Biochemist: The target is an MPN domain-containing protein from an unclassified Candidatus Micrarchaeota archaeon, possibly just one domain of it, and the binder is a 76-residue minibinder.

Target sequence: MYSAYFFQAALEEARRHFLAAAEKGVEAIGLFAGRVYSFQGRDYLVAEEYVTEENDSSALHTRFAREAFKGLAKKYSGKPFVVWAHSHPNYGCFMSSQDLAAHNSFFNEPYHLALVVDPVRGEEKLFKVEGEEFYPVPYAVVKKK

Starting binder: MKVLSATKNDDGSLDLKVLDDDGNELNITAELMEAYPPDDEDDPDDPYDLYPAENEDGDFLVFLYKDGSVEVEELN

Structure prediction before any mutation:
Amino acid sequence: MYSAYFFQAALEEARRHFLAAAEKGVEAIGLFAGRVYSFQGRDYLVAEEYVTEENDSSALHTRFAREAFKGLAKKYSGKPFVVWAHSHPNYGCFMSSQDLAAHNSFFNEPYHLALVVDPVRGEEKLFKVEGEEFYPVPYAVVKKK
Amino acid sequence: MKVLSATKNDDGSLDLKVLDDDGNELNITAELMEAYPPDDEDDPDDPYDLYPAENEDGDFLVFLYKDGSVEVEELN
Repeated sequence: MYSAYFFQAALEEARRHFLAAAEKGVEAIGLFAGRVYSFQGRDYLVAEEYVTEENDSSALHTRFAREAFKGLAKKYSGKPFVVWAHSHPNYGCFMSSQDLAAHNSFFNEPYHLALVVDPVRGEEKLFKVEGEEFYPVPYAVVKKK
Repeated sequence: MKVLSATKNDDGSLDLKVLDDDGNELNITAELMEAYPPDDEDDPDDPYDLYPAENEDGDFLVFLYKDGSVEVEELN
């Protein structure tokens, strides 16, 4: 069982976005919209669609979540944001204290997961956040048309 | 993968017979994941039920659409 199932096109769009931003010397952020399921008392995600706005990099976590969520909630009525994603170009996949603060402030539903991509090192991890702690969780890629 | 048959059991699980890319028939039993929040029957953006499966042949994810059609995805 995987904690999340990413539609291939959505995940590839996120990866392309993060690589392009790294070529400009900046970090990038986006959201995955999708569905939440429960099985045997645990939450499971399907990440169907990658959503982002063109953003300046360094202040994006807090501003992007507030402003993007308000505008994008109208487009995706009935479909929650399930994963937030951001890039760590050439410094590896982990959750900084700032990342944990952002998660706990803006992505605080029990089912929310955080994807971190290092497009320079070719590394990618999906994290569960519990307070000030985080740990990697397994995910799969689904080939959807 | 091509779905040859799909049968819903009394317990709500699905029994599937599928044809893989090599022409082998596989038998898959998949259990329903509950949507959270629970399904809104009037929601036009809720097109499928989700049924994961794991067995000696691999890991699978089954999509049962509201029109009764079924798709099976093999997971890596």

What does the site look like?

Structural biologist: Every structure and binding outcome here is computed, and none is measured. The site is mostly β-strand. The target offers backbone hydrogen bonds at Val36 and Ser38, aromatic surface at Tyr2, Tyr5, Phe7, Tyr37 and Phe39, and positive charge at Arg35 and the C-terminal lysines.

Biochemist: The first variant has Leu32 to Phe, Pro47 to Ala and Asp59 to Gln. The old residues respectively graze target Phe39, rest on Arg35 and hydrogen-bond to Tyr2. Would you expect this to help engagement?

Structural biologist: No, predicted engagement seems unaffected, so the starting binder remains the parent sequence. Gln59 keeps the bond to target Tyr2, suggesting that an amide can replace the acid, while Phe32 and Ala47 make only glancing contact.

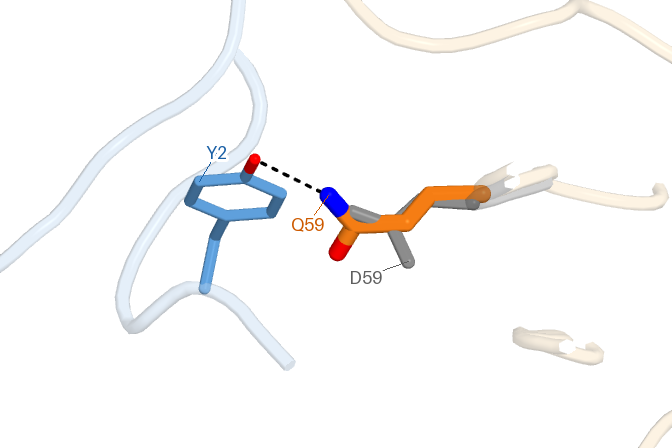
Asp59 to Gln beside target Tyr2, with old side chains gray, new ones orange and target residues blue. Here and below, any dashes link polar atoms that lie close in one sampled model; the description keeps to bonds found in a majority of the models.

Biochemist: Take Asp45 to Glu, Leu61 to Phe and Glu73 to Tyr. Asp45's backbone bonds to target Arg35, Leu61 lies against Tyr5, and Glu73 against Val142. Is this variant worse than the parent sequence?

Structural biologist: Yes, far worse in the prediction, with no reliable placement on the target. A ring at 61 may crowd target Tyr5, but any of the three could be responsible.

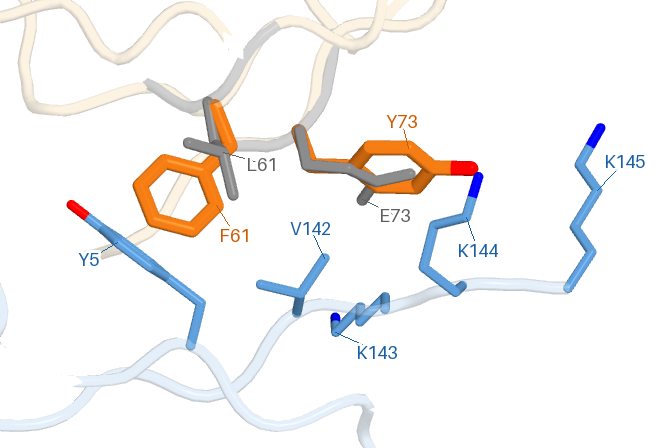
Glu73 to Tyr and Leu61 to Phe, overlaid on the earlier pose near target Tyr5 and Val142.

Biochemist: Met33 nestles among target Met1, Tyr37, Phe39 and Tyr44, and Asp46 pairs with Arg35. Are Met33 to Phe, Asp46 to Glu and Leu61 to Asn neutral together?

Structural biologist: No, they're predicted to be highly detrimental, leaving no trustworthy pose. Rigid phenylalanine may not fit where flexible methionine does, and asparagine offers target Tyr5 little nonpolar surface.

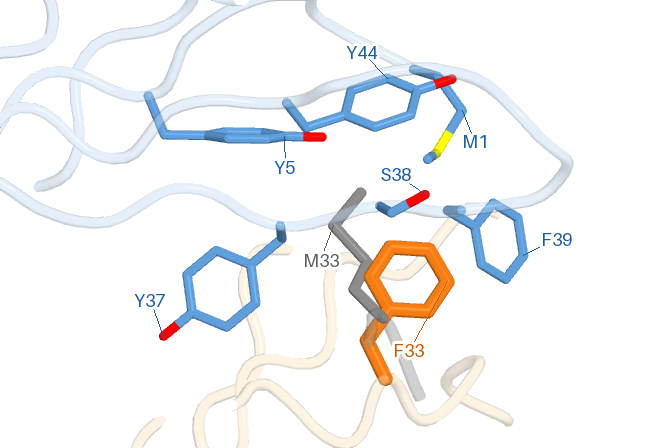
Met33 to Phe, overlaid on the earlier pose among target Met1, Tyr37, Phe39 and Tyr44.

Biochemist: Tyr36 bonds backbone to backbone with target Val36 and touches Val36 and Tyr111; Asp39 has no lasting contact. Should Tyr36 to Asp with Asp39 to His help?

Structural biologist: Yes, it should, and this becomes the parent sequence. Asp36 keeps the backbone bond and touches target Ser38, while His39 settles against Tyr37. That new packing may contribute, though Asp36 also sits near the like-charged target Asp43, so the explanation is incomplete.

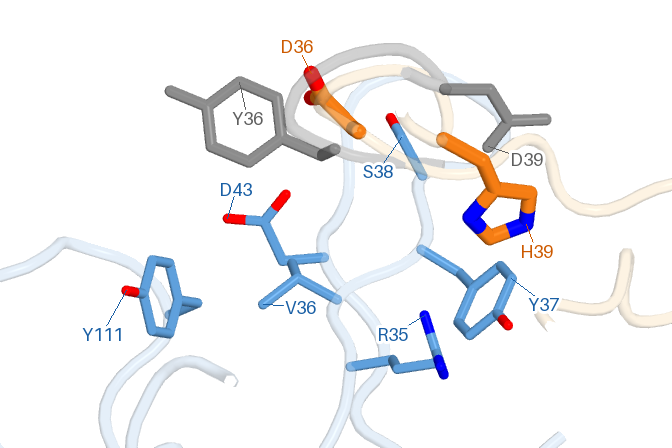
Tyr36 to Asp and Asp39 to His near target Val36, Tyr37, Ser38 and Asp43.

Biochemist: Now Leu32 to Lys, Glu34 to Asp and Asp46 to Ile. Glu34's backbone pairs with target Ser38, while the other two only brush Phe39 and Arg35. Is this worse than the parent sequence?

Structural biologist: Yes, it is predicted to be worse. The backbone pairing survives, but His39 leaves target Tyr37. Removing an acid near target Arg35 may also cost some attraction.

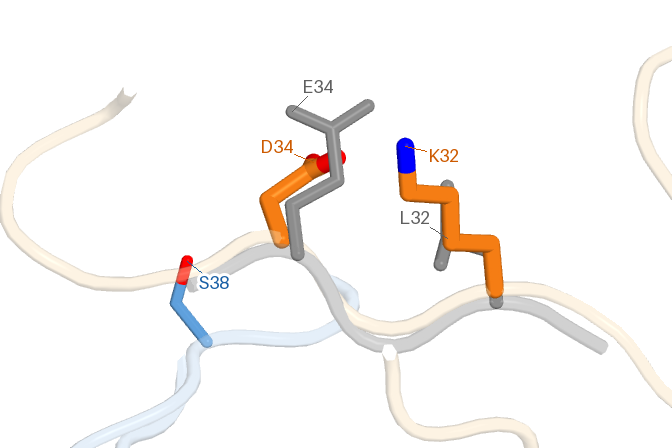
Glu34 to Asp and Leu32 to Lys, with target Ser38.

Biochemist: Leu61 covers target Tyr5, and Phe63 meets Phe7, Val142 and Lys144. Is Leu61 to Asn with Phe63 to Tyr neutral?

Structural biologist: No, the computed loss is large, and no dependable pose emerges. Both substitutions put polar groups on a greasy patch, where burying them is probably costly.

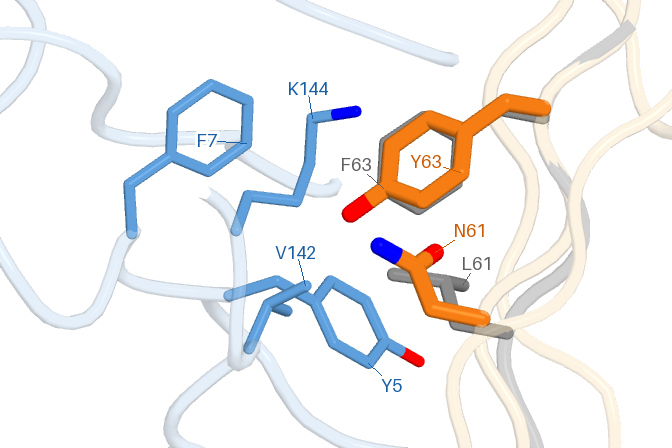
Phe63 to Tyr and Leu61 to Asn, overlaid on the earlier pose by target Tyr5, Phe7, Val142 and Lys144.

Biochemist: Asp36 pairs with target Val36, Glu73 touches Val142, and Tyr48 contacts Arg35, Tyr37 and Glu48, hydrogen-bonding to the last two. Would Asp36 to Ser, Tyr48 to Thr and Glu73 to Asp help?

Structural biologist: No, they should hinder engagement severely. Ser36 loses the backbone bond, and Thr48 hardly reaches target Tyr37. Asp73 gains a salt bridge to target Lys145, but that apparently cannot offset the lost packing and hydrogen bonds.

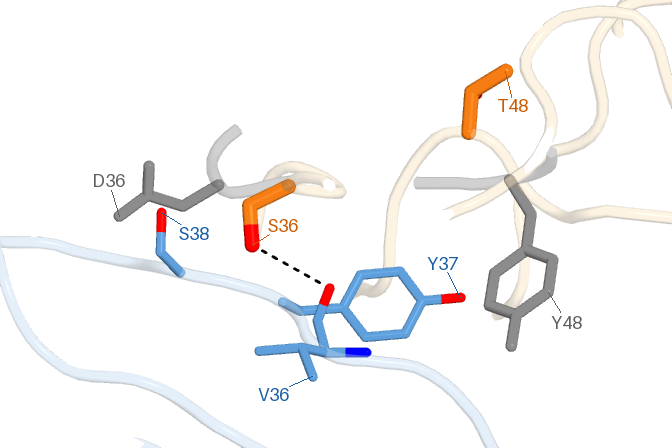
Tyr48 to Thr and Asp36 to Ser near target Val36, Tyr37 and Ser38, with the old binder overlaid on the new pose.

Biochemist: Consider Glu34 to Asn, Asp49 to Pro and Leu50 to Gly. Glu34 pairs with target Ser38, Asp49 skims Tyr37, and Leu50 presses on Tyr37 and Val46. Is this variant worse?

Structural biologist: Yes, the prediction is much worse, with no credible bound arrangement. Proline and glycine side by side probably disrupt the binder's strand, and glycine also removes a hydrophobic contact.

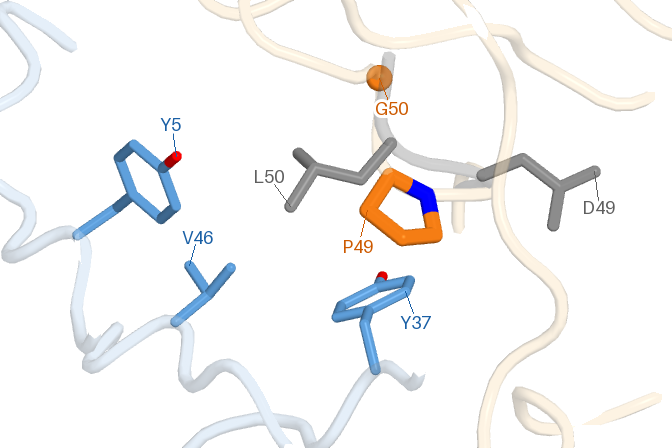
Leu50 to Gly and Asp49 to Pro, overlaid on the earlier pose near target Tyr5, Tyr37 and Val46.

Biochemist: The binder's Asp43 forms a salt bridge with target Arg35, and Leu61 still lies on Tyr5. Is Asp43 to Gly with Leu61 to Glu neutral?

Structural biologist: No, it's modelled as very detrimental, and the binder's position becomes uncertain. Losing an ion pair and placing charge against a nonpolar surface could both contribute.

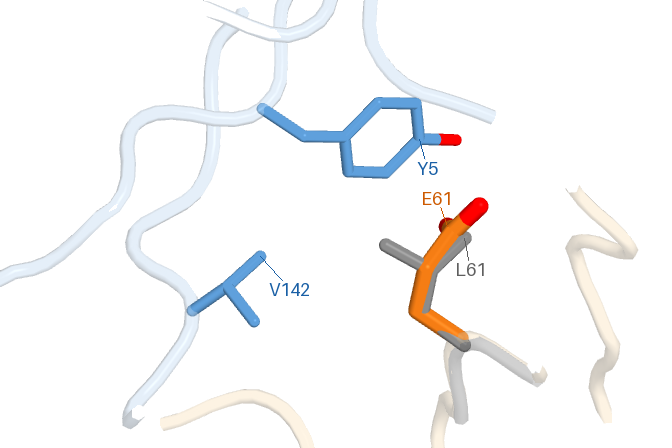
Leu61 to Glu, overlaid on the earlier pose beside target Tyr5 and Val142.

Biochemist: What about Glu34 to Gln, His39 to Phe and Glu41 to Gln? Glu34 pairs with target Ser38, His39 touches Tyr37, and Glu41 has no regular partner. Would you expect help?

Structural biologist: No, they should hinder engagement. Gln34 preserves the backbone bond, but neither Phe39 nor Gln41 holds on to the target. The lost contact with target Tyr37 is one possible cause.

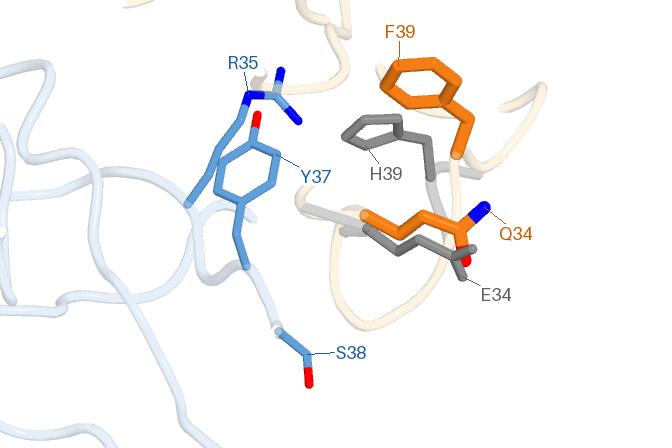
Glu34 to Gln and His39 to Phe near target Arg35, Tyr37 and Ser38.

Biochemist: Another variant combines Glu34 to Gln with Pro47 to Ala and Glu73 to Phe. Pro47 now just grazes target Arg35, and Glu73 touches Val142. Is it worse than the parent sequence?

Structural biologist: No, it is predicted to be better and becomes the parent sequence. Phe73 spreads across target Val142, Lys143 and Lys144, plausibly covering the valine and the lysines' nonpolar stems, though its effect isn't isolated. Gln34 and Ala47 keep the old contacts, and Asp46 replaces the binder's Asp43 as partner to target Arg35. His39 leaves target Tyr37 here too, so that contact seems dispensable.

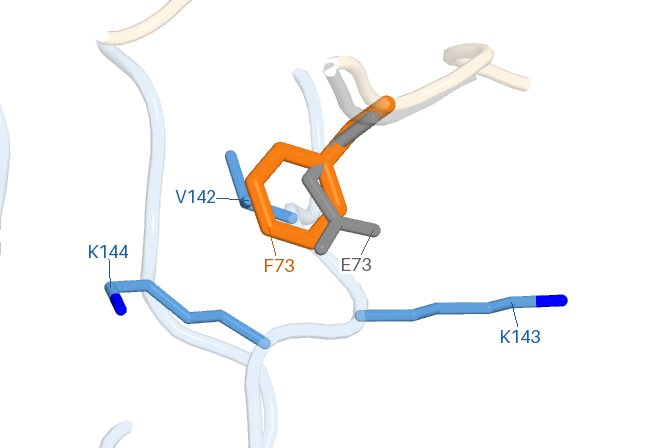
Glu73 to Phe against target Val142, Lys143 and Lys144.

Biochemist: Asp15 and Asn55 have no steady target contact, and Leu32 only brushes target Phe39. Are Asp15 to Ser, Leu32 to Arg and Asn55 to Thr neutral?

Structural biologist: No, they're predicted to be beneficial, and all three enter the parent sequence. None gains a contact, so the reason is unclear. Elsewhere, Asp21 and Glu71 form salt bridges with target Lys144 and Lys145 respectively, and Phe63 trades Val142 and Lys144 for Lys145.

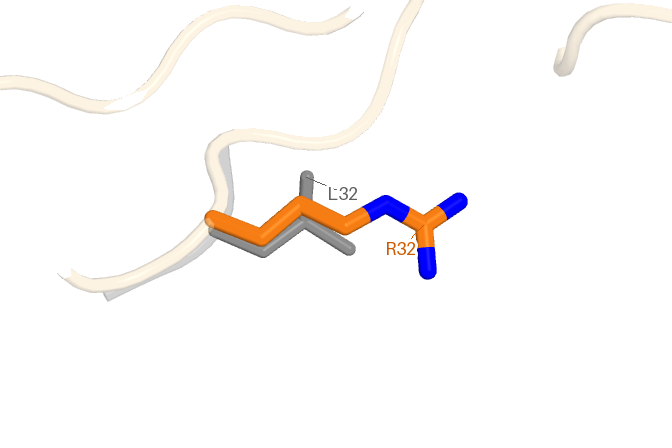
Leu32 to Arg, with no target residue close enough to draw.

Biochemist: Glu71 has that bridge, and Asn76 hydrogen-bonds to target Tyr2 and the Val141 backbone. Would Glu71 to Thr with Asn76 to Leu help?

Structural biologist: No, it should hinder engagement. Thr71 loses contact. Leu76 keeps the backbone pairing and touches target Val141 and Lys143, but its side chain cannot hydrogen-bond. Asp21's bridge also goes, so lost polar interactions probably outweigh the added packing.

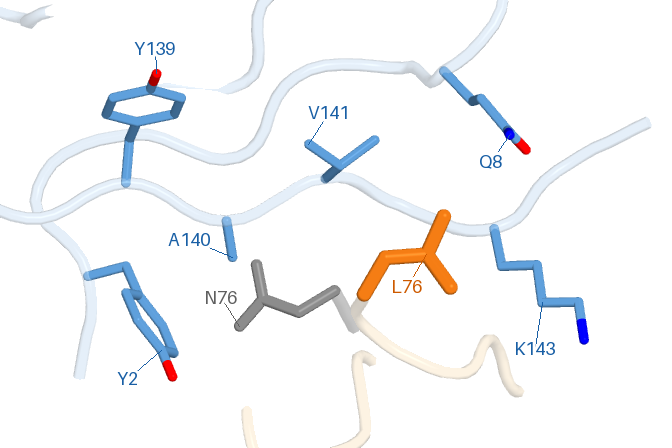
Asn76 to Leu near target Tyr2, Ala140, Val141 and Lys143.

Biochemist: Try Arg32 to Tyr, Glu74 to Leu and Leu75 to Val. Arg32 skims target Phe39, Glu74 holds Lys143 by backbone and charge, and Leu75 contacts Tyr2, Tyr5, Ala140 and Val142. Is this worse?

Structural biologist: No, it is about equivalent in the prediction, and the parent sequence stays. Tyr32 remains peripheral, Leu74 lets go, and Val75 keeps all but target Val142. Phe63 regains that valine, while Tyr65 and Glu71 engage target Lys144, which may compensate.

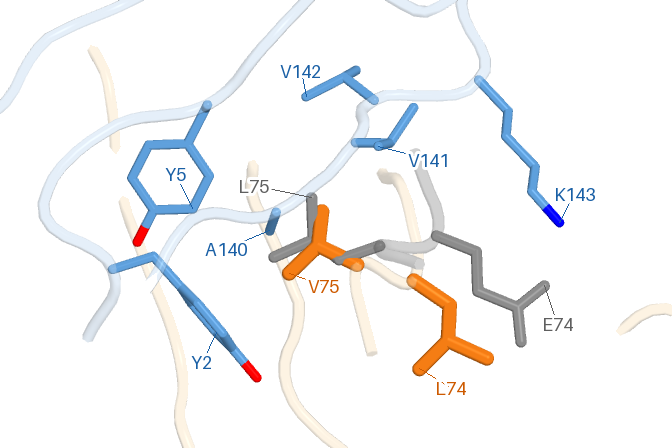
Leu75 to Val and Glu74 to Leu near target Tyr2, Tyr5, Ala140, Val142 and Lys143.

Biochemist: Glu31 leans on target Phe39, and Glu54 hydrogen-bonds to the Met1 backbone. Is Glu31 to Trp with Glu54 to Gln neutral?

Structural biologist: No, the predicted penalty is large. Trp31 finds no stable contact, Gln54 loses the bond, and Asp36 unpairs from target Val36. An acid at 54 may suit the target's free amino terminus, though the tryptophan could equally be responsible.

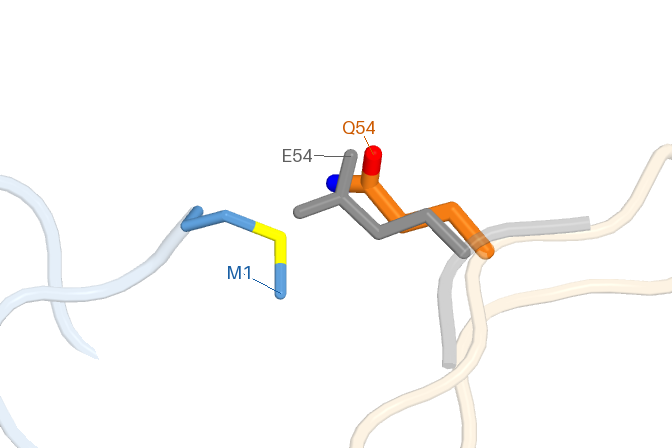
Glu54 to Gln beside target Met1.

Biochemist: Ala47 grazes target Arg35, Tyr48 spans Arg35, Tyr37 and Glu48, and Phe63 meets Phe7 and Lys145. Should Ala47 to Leu, Tyr48 to Gln and Phe63 to Lys help?

Structural biologist: No, they should greatly hinder engagement. Leu47 gains a backbone bond to target Tyr37, but Gln48 scarcely touches it and Lys63 loses contact. Two aromatic anchors are gone, and the target's lysines may repel the new one.

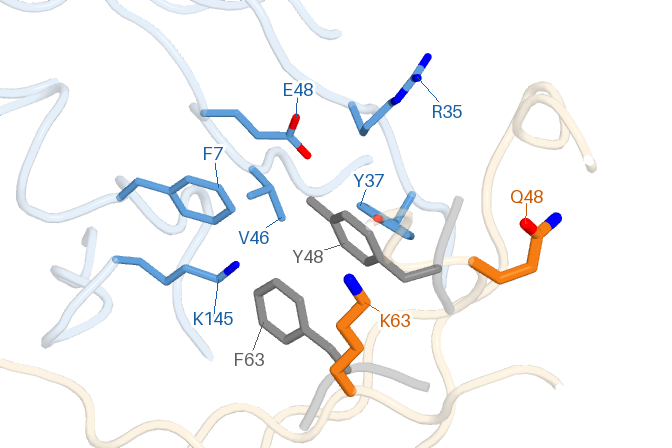
Tyr48 to Gln and Phe63 to Lys near target Phe7, Arg35, Tyr37, Glu48 and Lys145.

Biochemist: With Leu61 on target Tyr5 and Phe63 on Phe7 and Lys145, is Leu61 to Ile plus Phe63 to Ala worse than the parent sequence?

Structural biologist: Yes, far worse as modelled. Ile61 still touches target Tyr5, whereas Ala63 reaches nothing. That points toward the missing ring, without clearing isoleucine.

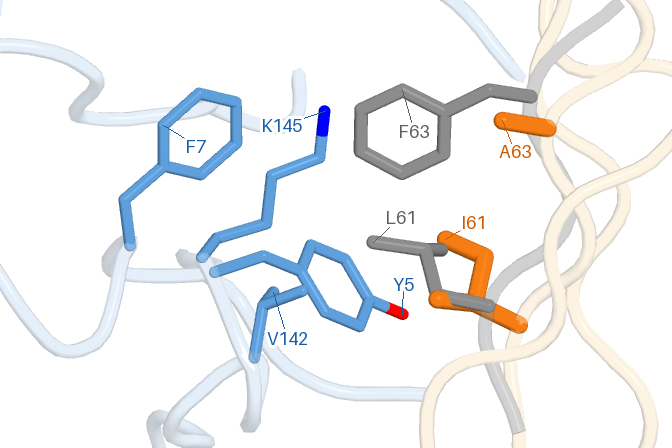
Leu61 to Ile and Phe63 to Ala by target Tyr5, Phe7, Val142 and Lys145.

Biochemist: Phe73 now covers target Val142 and Lys145, and Leu75 sits among Tyr2, Tyr5, Ala140 and Val142. Is Phe73 to Leu with Leu75 to Met neutral?

Structural biologist: No, it's predicted to be detrimental, and the binder shifts. Leu73 moves to target Tyr5, Met75 to Met1 and Phe39, and Gln34 unpairs from Ser38. Shape seems to matter here as well as hydrophobicity.

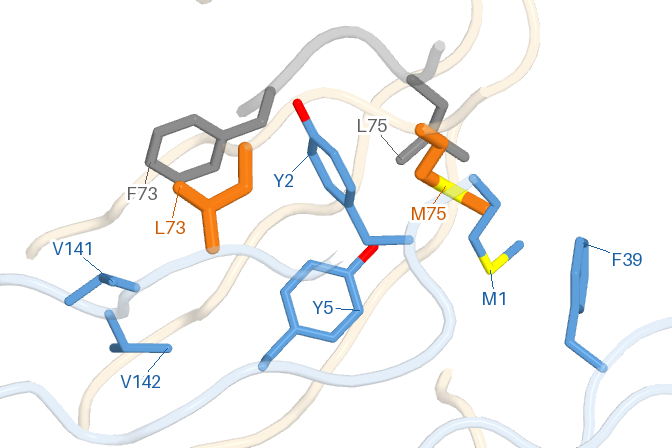
Leu75 to Met and Phe73 to Leu near target Met1, Tyr5, Phe39 and Val142, with the old binder overlaid on the new pose.

Biochemist: Glu31 rests on target Phe39, Arg32 grazes it, and Leu61 meets Tyr5. Would Glu31 to Asp, Arg32 to Pro and Leu61 to Tyr help?

Structural biologist: No, they should hinder engagement badly. Asp31 loses contact, Pro32 stays marginal, and Tyr61 lies on target Val142 instead of Tyr5. Met33 also leaves target Tyr37. The larger ring or the stiffened loop may disturb the fit.

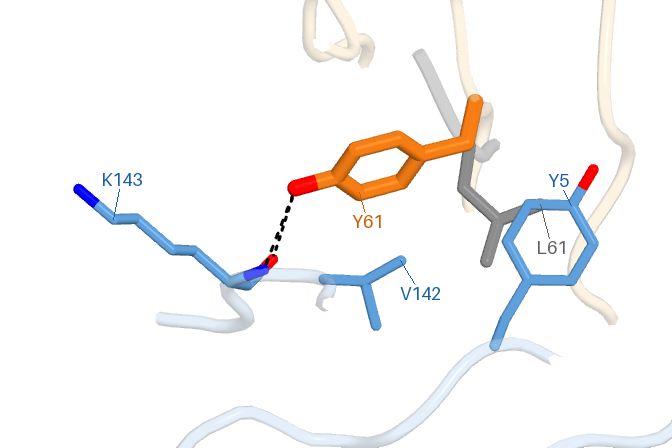
Leu61 to Tyr near target Tyr5, Val142 and Lys143.

Biochemist: Which design comes out best overall?

Structural biologist: The one carrying Asp15 to Ser, Leu32 to Arg, Glu34 to Gln, Tyr36 to Asp, Asp39 to His, Pro47 to Ala, Asn55 to Thr and Glu73 to Phe. It is predicted to bind far better than the start, with a confidently modelled interface.

Final binder: MKVLSATKNDDGSLSLKVLDDDGNELNITAERMQADPPHDEDDPDDAYDLYPAETEDGDFLVFLYKDGSVEVFELN

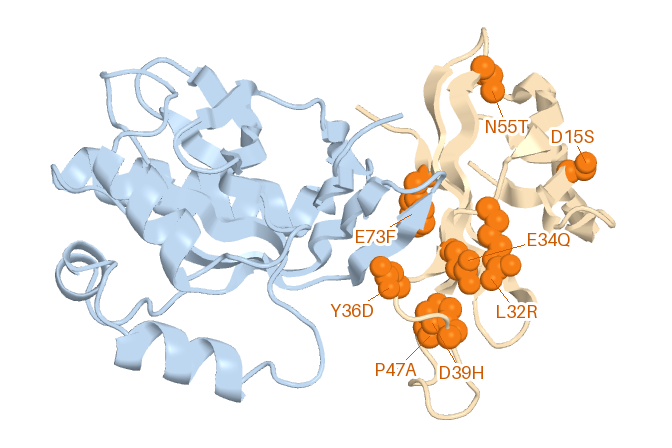
The final complex, with the target pale blue, the binder pale orange and side chains that differ from the start as orange spheres.

Biochemist: So what does this target want from a binder?

Structural biologist: The predictions favor a well-fitted hydrophobic face: Met33 among target Met1, Tyr37, Phe39 and Tyr44, Leu50 and Leu61 on Tyr5, Phe63 on Phe7, Phe73 on Val142, and leucine or perhaps valine at 75. Tyr48 supplies both a ring and a hydrogen bond to target Glu48.

Around that, they favor backbone pairing from binder positions 34, 36 and 76, Glu31 on target Phe39, Glu54 at Met1, polar side chains at 59 and 76 for Tyr2, and acids facing Arg35 and the terminal lysines.

They disfavor shrinking the aromatic anchors, adding polarity to the hydrophobic face, and putting proline or glycine in the strand at 49 and 50. Every variant replacing Tyr48, Leu61 or Phe63 is predicted to be far worse, although each carries other substitutions, so the case for any single residue remains an inference.